Researcher: The target is a VOC domain-containing protein from a Chloroflexota bacterium: MASIGKVTLPPVSQVCIVVRDIEKAADYYTSTFGIGPFSIDEINMEGPILRGKPITLHIKVGFAQSGPLQVELIQPVEGENLYTEFLATHGEGLHHLGFEVDDLKGILAELATEGIEPIFHHDLGFYAYAYLNSDKVGGVIFELLWSRK

The starting design is a 67-residue minibinder: GEEEEEEEREKRKELIAELIEEIIPMLTEEQLKKDEKLIEDFLENKEEYSLEELKEVKKRLLNPFKV

Folding the sequences together gives this model.
């Protein structure tokens, strides 16, 4: 019996798709599959850390629910960020799975012992997120999401 | 009981302060306009919001930060 008790993630709570035209994608998801309407916001924020370096993150982000799962659409607007990298290497598509966790720092400390590190993160005090490197999980990006309780 | 009621009161105070002092000040003009009615109702009636209602306000206003 193998031990797997270093980290137990909660159920997946978010799936994110990177798109080139968020309004068109949101309309398509809503009209074709009934996923929507999306609440769309534009973010232009200094301070997120990408591979150890601060960046300005300029994106449009949209959210809708599919039952317990939050569907997130992201359209990069300008600048270099994780999403522009994804578009350049993969085109549009599934980007990450998100997990809402109670103890972000504790989980990150445990994952570090396994060589799993955040590649993109931001700590706002009341909210924080960390995208993990994907090379040990089949190229899938996992995002840990945390909000102050 | 009495301990549970005091604990809930303290969490309500903390969450109201967080919304007013940290979260709302970071919202963009676009987000403020989008959620204007929600924010106005919260600011005018915050003492009448239950803990669960305050959590829902926070969840809604956090959306632009969730990436």
């Amino acid at each position: 019996m193998a031990s797997i008790g270093k980290v137990t993630l909660p159920p997946v709570s978010q799936v994110c798709i990177v798109v080139r035209d968020i309004e068109k994608a949101a309309d398509y998801y809503t009209s074709t599959f009934g996923i929507g309407p999306f609440s769309i916001d534009e973010i232009n924020m200094e301070g997120p850390i990408l591979r150890g370096k601060p960046i300005t993150l300029h994106i449009k982000v949209g959210f809708a629910q599919s039952g317990p799962l939050q569907v997130e659409l992201i359209q990069p607007v300008e600048g270099e960020n994780l999403y522009t990298e994804f578009l350049a290497t993969h085109g549009e598509g599934l980007h990450h799975l998100g997990f809402e966790v109670d103890d972000l720092k504790g989980i990150l400390a445990e994952l570090a012992t396994e060589g799993i590190e955040p590649i993109f993160h931001h700590d706002l005090g009341f909210y924080a997120y960390a995208y993990l490197n994907s090379d040990k999980v089949g190229g899938v990006i996992f995002e840990l999401l945390w909000s102050r309780k | 009981g009495e301990e549970e009621e005091e604990e809930e009161r303290e969490k309500r105070k903390e969450l109201i302060a967080e919304l007013i002092e940290e979260i709302i000040p970071m919202l963009t003009e676009e987000q403020l306009k989008k959620d204007e009615k929600l924010i106005e109702d919260f600011l005018e009636n915050k003492e009448e919001y239950s803990l669960e209602e305050l959590k829902e306000v926070k969840k809604r206003l956090l959306n632009p930060f969730k990436v």

Where do they meet?

Modeller: The binder's third helix and tail lie against target strands and a loop carrying Phe126. Its first helix reaches target Phe126 and Arg148, and its second reaches target Asp41. All structures and binding effects here are computed, not measured.

Researcher: Binder Glu22 forms a salt bridge with target Arg148. What does Glu22 to Arg do?

Modeller: Predicted binding is much weaker, and the variant cannot be placed reliably. Repulsion probably replaces the attraction between opposite charges.

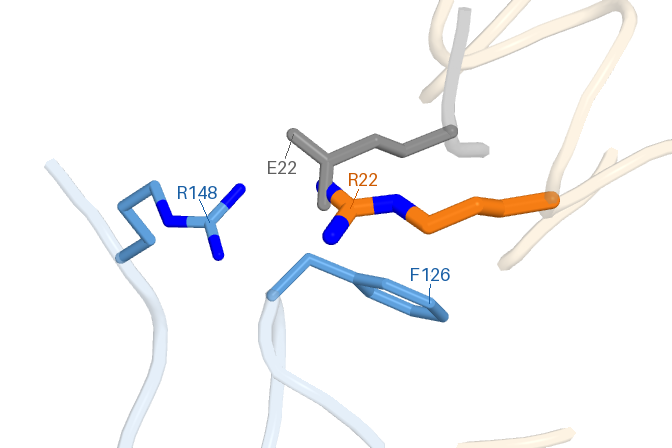
Glu22 to Arg near target Phe126 and Arg148, with the old side chain gray, the new one orange and target residues blue. In every panel, a dashed line is a polar contact in that particular model; the text counts only contacts that most of the models share.

Researcher: And replacing that bridging glutamate with an aromatic, Glu22 to Phe?

Modeller: Computed binding drops sharply, again with no dependable pose. Phenylalanine is neutral, so losing the salt bridge may be costly even without repulsion.

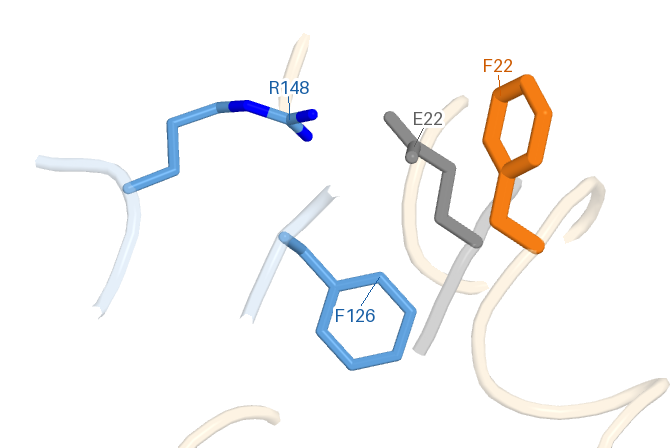
Glu22 to Phe beside target Phe126 and Arg148.

Researcher: The binder's terminal Val67 touches target Leu57, Ile59 and Tyr129, and its backbone hydrogen-bonds to Tyr131. What about Val67 to His?

Modeller: That is predicted to weaken binding greatly. The placement is uncertain, but a polar ring may suit this hydrophobic patch poorly.

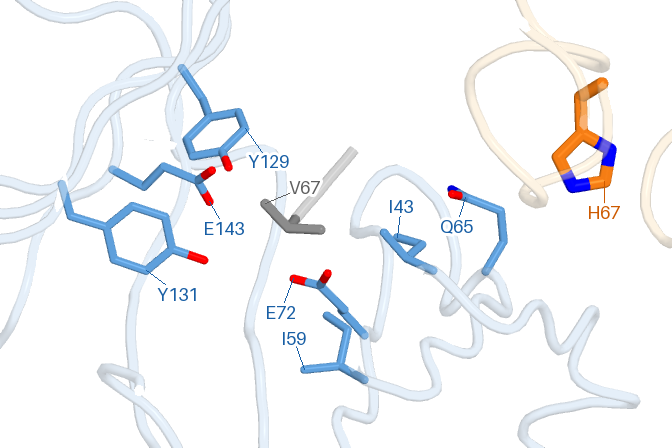
Val67 to His, overlaid on the earlier pose near target Ile59, Tyr129 and Tyr131.

Researcher: Binder Phe65, in helix three, contacts target Met45, Leu124 and Phe126. Suppose Phe65 to Ile comes with Val67 to Trp?

Modeller: Predicted binding is far weaker. Trp67 adds target contacts, including Ile43 and Met45, while Ile65 trades its former partners for Tyr127. Lost aromatic packing or a crowded tail could be responsible.

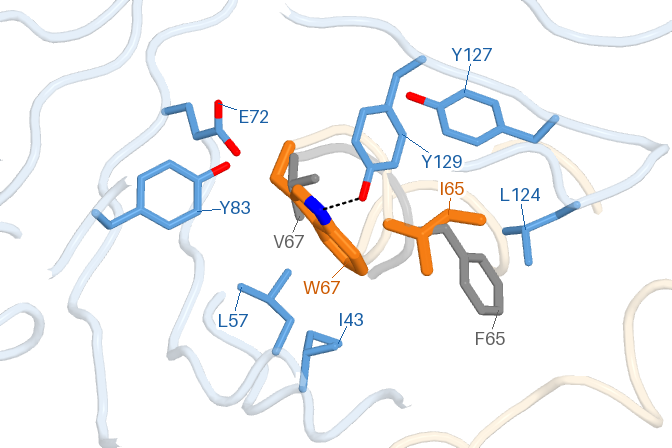
Phe65 to Ile and Val67 to Trp among target Ile43, Leu57, Tyr127 and Tyr129.

Researcher: In the same helix, Leu62 rests against target Phe126 and Tyr127. How does Leu62 to Ile fare?

Modeller: It is predicted to boost binding and becomes the running best. Ile62 keeps only Phe126, while binder Val67 gains packing against target Tyr131 and binder Gln31 hydrogen-bonds to the target's Glu42 backbone. The different branching may help the neighbours settle.

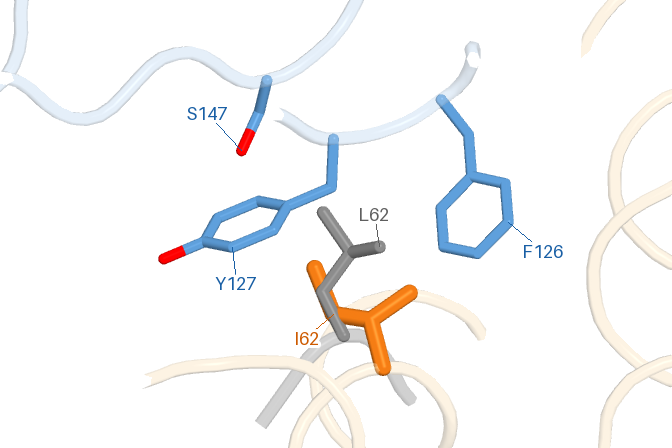
Leu62 to Ile with target Phe126, Tyr127 and Ser147.

Researcher: Back at the binder ring touching target Met45, Leu124 and Phe126, what about Phe65 to His?

Modeller: Computed binding goes down steeply. His65 meets target Ile43, Met45 and Tyr127 but leaves Leu124 and Phe126, suggesting that a smaller, polar ring is a poor substitute.

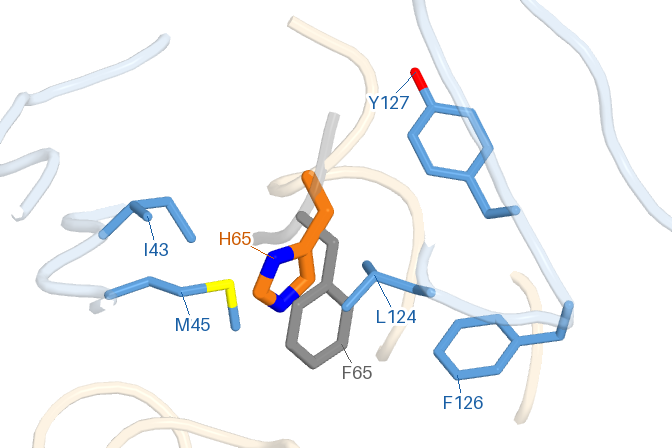
Phe65 to His amid target Met45, Leu124, Phe126 and Tyr127.

Researcher: Binder Lys11 has no lasting target contact, and binder Asn63 touches target Phe63. What of Lys11 to Gln with Asn63 to Trp?

Modeller: The pair is predicted to diminish binding greatly. Trp63 spreads over target Ser39, Ile40, Asp41 and Phe63, while binder Lys34 loses its hydrogen bond to Ile40. The bulk may displace neighbours, though neither mutation is isolated.

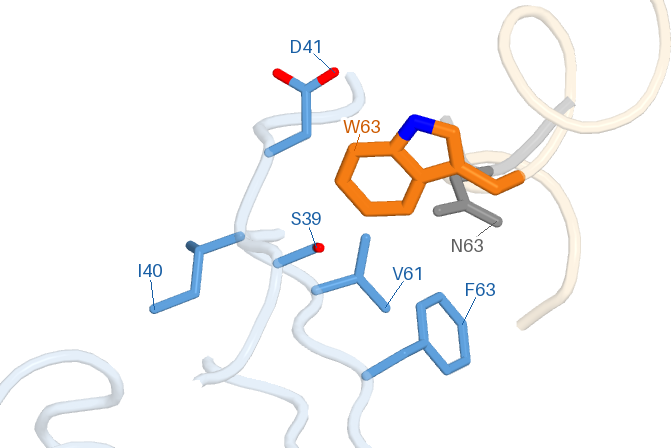
Asn63 to Trp near target Ser39, Ile40, Asp41 and Phe63.

Researcher: Glu7, in the binder's first helix, has no regular target partner. Does Glu7 to Lys matter?

Modeller: Predicted binding is essentially unchanged, and the mutation is not kept. Lys7 also stays clear of the target, which probably explains the tolerance.

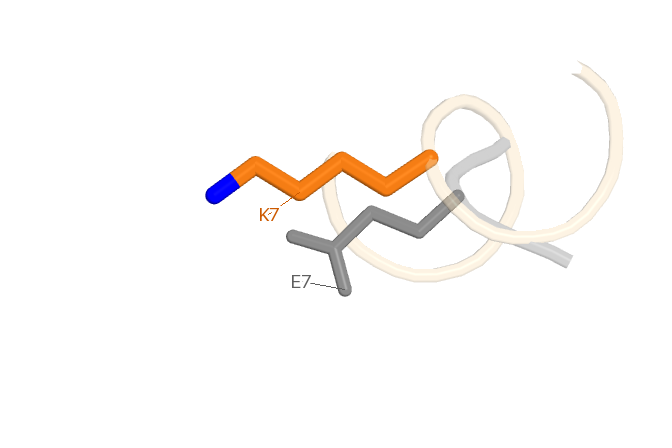
Glu7 to Lys, with no target residue close enough to draw.

Researcher: What if Phe65 to Gln replaces the ring facing target Met45, Leu124 and Phe126?

Modeller: Predicted binding is much weaker. Gln65 keeps Met45 and Leu124 but misses Phe126. Isoleucine and histidine lose that contact too, so it likely matters.

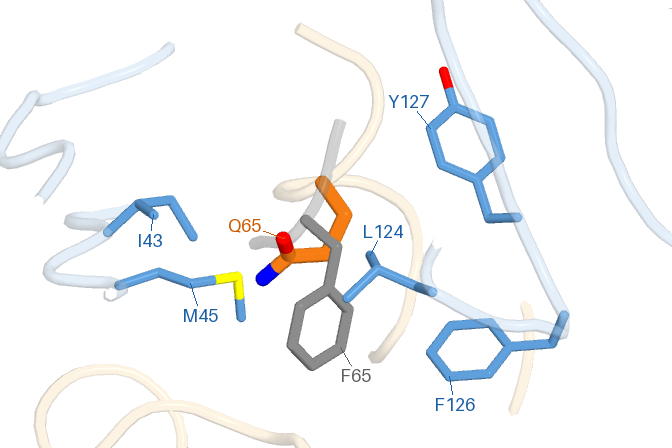
Phe65 to Gln beside target Met45, Leu124 and Phe126.

Researcher: Binder Ile23 leans on target Phe126, while binder Lys11 is off the interface. What about Lys11 to Asp with Ile23 to Asp?

Modeller: Computed binding falls heavily, and no trustworthy arrangement emerges. Burying a charge against Phe126 is a plausible cause, although Asp11 could also unsettle the first helix.

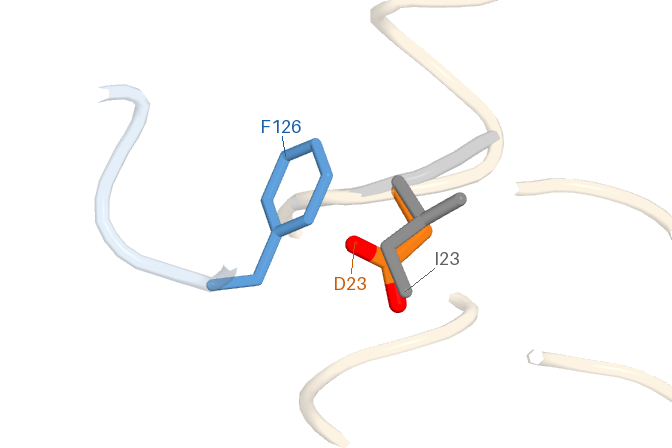
Ile23 to Asp, overlaid on the earlier pose beside target Phe126.

Researcher: Binder Met26 touches target Leu124 and Phe126. Binder Lys34 pairs with target Asp41 and hydrogen-bonds to the Ile40 backbone. How do Met26 to Glu and Lys34 to Arg fare?

Modeller: Together they are predicted to weaken binding. Glu26 keeps only Phe126, and Arg34 keeps only the salt bridge. Charge beside a hydrophobic loop may be unfavorable, but either mutation could contribute.

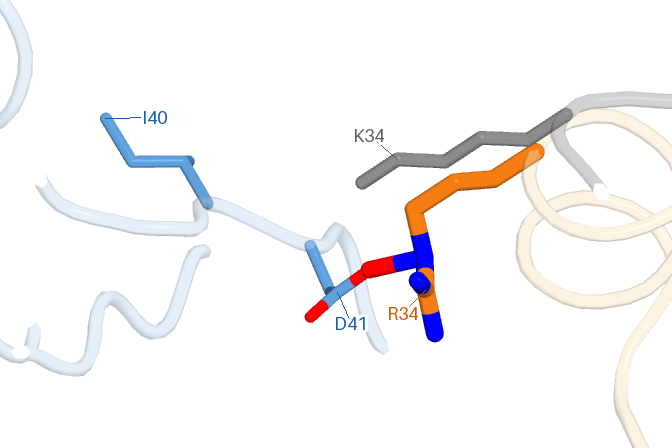
Lys34 to Arg near target Ile40 and Asp41.

Researcher: Binder Glu18 and Glu22 both pair with target Arg148, and Glu18 also touches Phe126. What about Glu18 to Gln with Glu22 to Leu?

Modeller: Computed binding goes down. Gln18 still touches Arg148 and hydrogen-bonds to the target's Lys149 backbone, while Leu22 only grazes Phe126 and Arg148. New hydrogen bonds may partly offset the missing salt bridges.

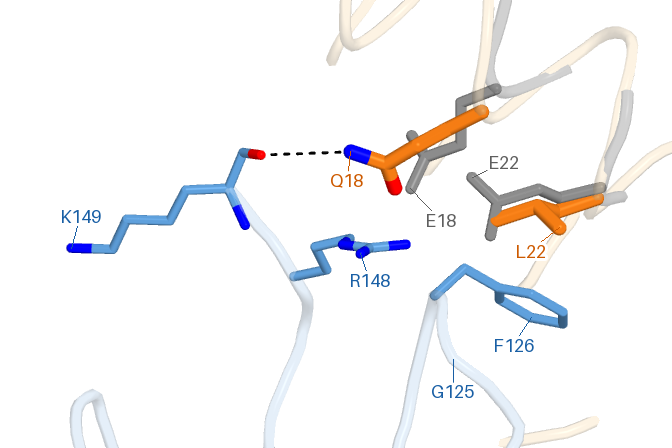
Glu18 to Gln and Glu22 to Leu by target Phe126, Arg148 and Lys149.

Researcher: Binder Leu19 makes no consistent target contact, and Pro64, in helix three, touches target Asp41. And Leu19 to Ile with Pro64 to Asn?

Modeller: Predicted binding is stronger, so both join Ile62 in the running best. Ile19 stays off the interface and Asn64 just brushes target Ile43. However, binder Phe65 gains target Tyr127, and binder Lys66 hydrogen-bonds to target Gln70. The benefit seems indirect and cannot be assigned to either mutation.

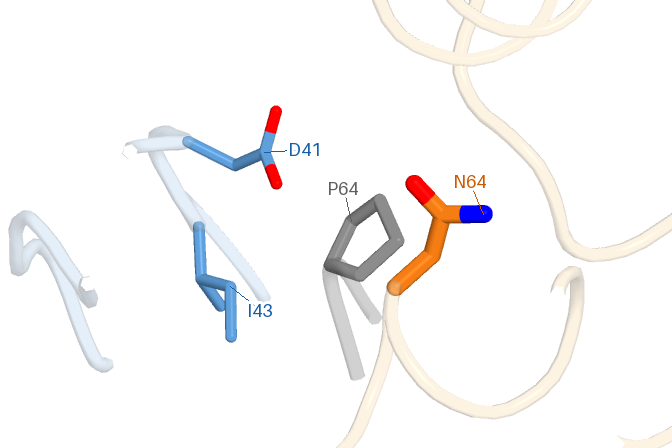
Pro64 to Asn near target Asp41 and Ile43.

Researcher: Lys58, in the binder's third helix, hydrogen-bonds to the backbone of target Arg148. What does Lys58 to Leu do?

Modeller: It is predicted to diminish binding severely. Leu58 finds no stable target partner, and its side chain cannot donate that hydrogen bond, which probably anchors the helix.

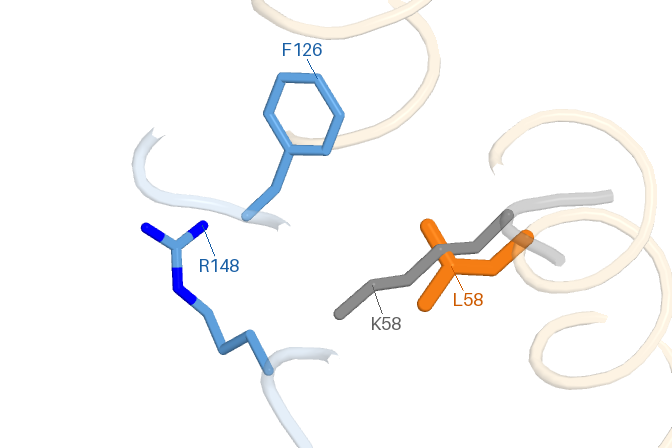
Lys58 to Leu with target Phe126 and Arg148.

Researcher: Binder Met26 now contacts just target Phe126, and binder Asn63 skims target Phe63. What about Met26 to Ala with Asn63 to Gln?

Modeller: Computed binding goes up, making this variant the running best. Ala26 retains Phe126, binder Glu22 now touches that ring too, and Gln63 sits against Phe63. Extra room at one site or longer reach at the other may explain it.

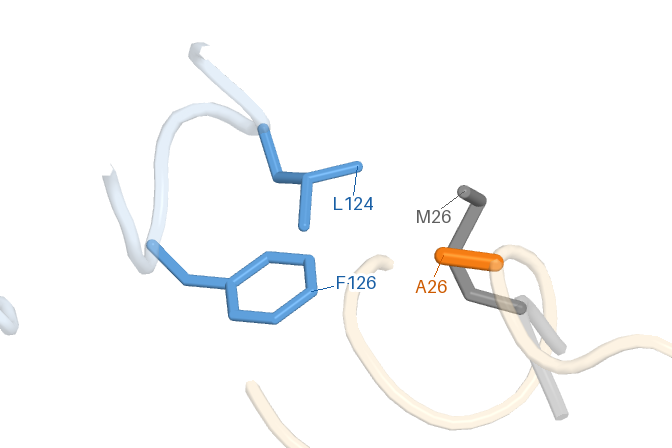
Met26 to Ala beside target Leu124 and Phe126.

Researcher: Binder Glu18 bridges to target Arg148 and, like binder Ile23, touches target Phe126. What happens with Glu18 to Arg and Ile23 to Lys?

Modeller: Predicted binding is far weaker. Arg18 sits near the positive Arg148, Lys23 lies against Phe126, and binder Ile62 loses that ring. Repulsion and poorer hydrophobic packing may both contribute.

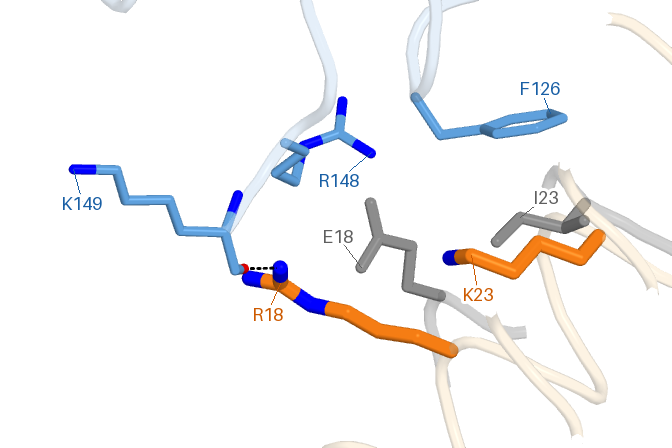
Glu18 to Arg and Ile23 to Lys near target Phe126, Arg148 and Lys149.

Researcher: Binder Ala26 touches target Phe126. How about Ala26 to Ser?

Modeller: Computed binding holds about level, so alanine stays. Ser26 keeps the contact, suggesting that either small side chain fits.

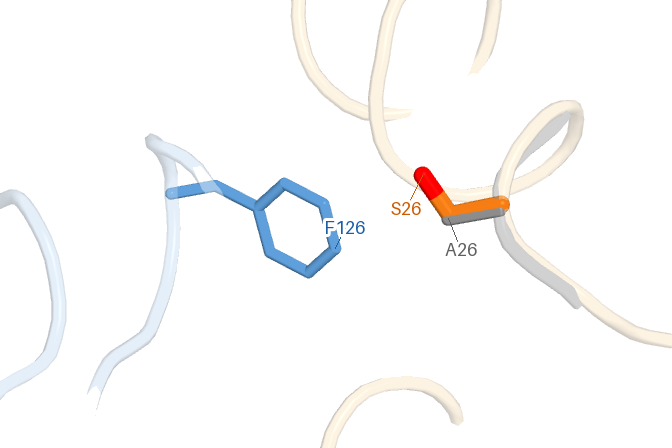
Ala26 to Ser beside target Phe126.

Researcher: Which design is best overall?

Modeller: The one carrying Leu19 to Ile, Met26 to Ala, Leu62 to Ile, Asn63 to Gln and Pro64 to Asn. Its modelled interface is confident, and its predicted binding is much stronger than the starting design's. Its sequence is: GEEEEEEEREKRKELIAEIIEEIIPALTEEQLKKDEKLIEDFLENKEEYSLEELKEVKKRLIQNFKV

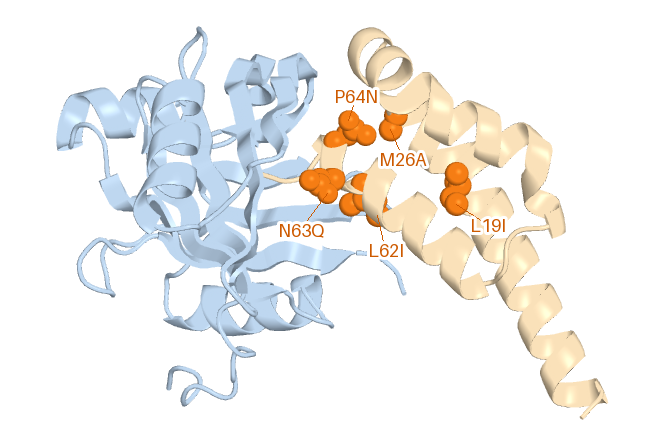
The final complex, with the target pale blue, the binder pale orange and side chains that differ from the start as orange spheres.

Researcher: What does this target want from a binder?

Modeller: The predictions favor hydrophobic cover around target Phe126, supplied by binder Ile23, Ile62 and Phe65, with a small residue sufficient at 26. Around that core they favor polar anchors: binder Glu18 and Glu22 for the charge of target Arg148, binder Lys58 for its backbone, and binder Lys34 for target Asp41. In the tail, Val67 suits target Tyr129 and Tyr131, while Lys66, never varied, reaches target Gln70 and Glu100. Binder Ile19, Gln63 and Asn64 have support only from paired mutations.

The predictions argue against positive charge facing target Arg148, charged replacements at binder 23 or 26, and smaller or polar replacements for binder Phe65. Histidine at binder 67 is also disfavored, as is, less certainly, tryptophan at 63 or 67.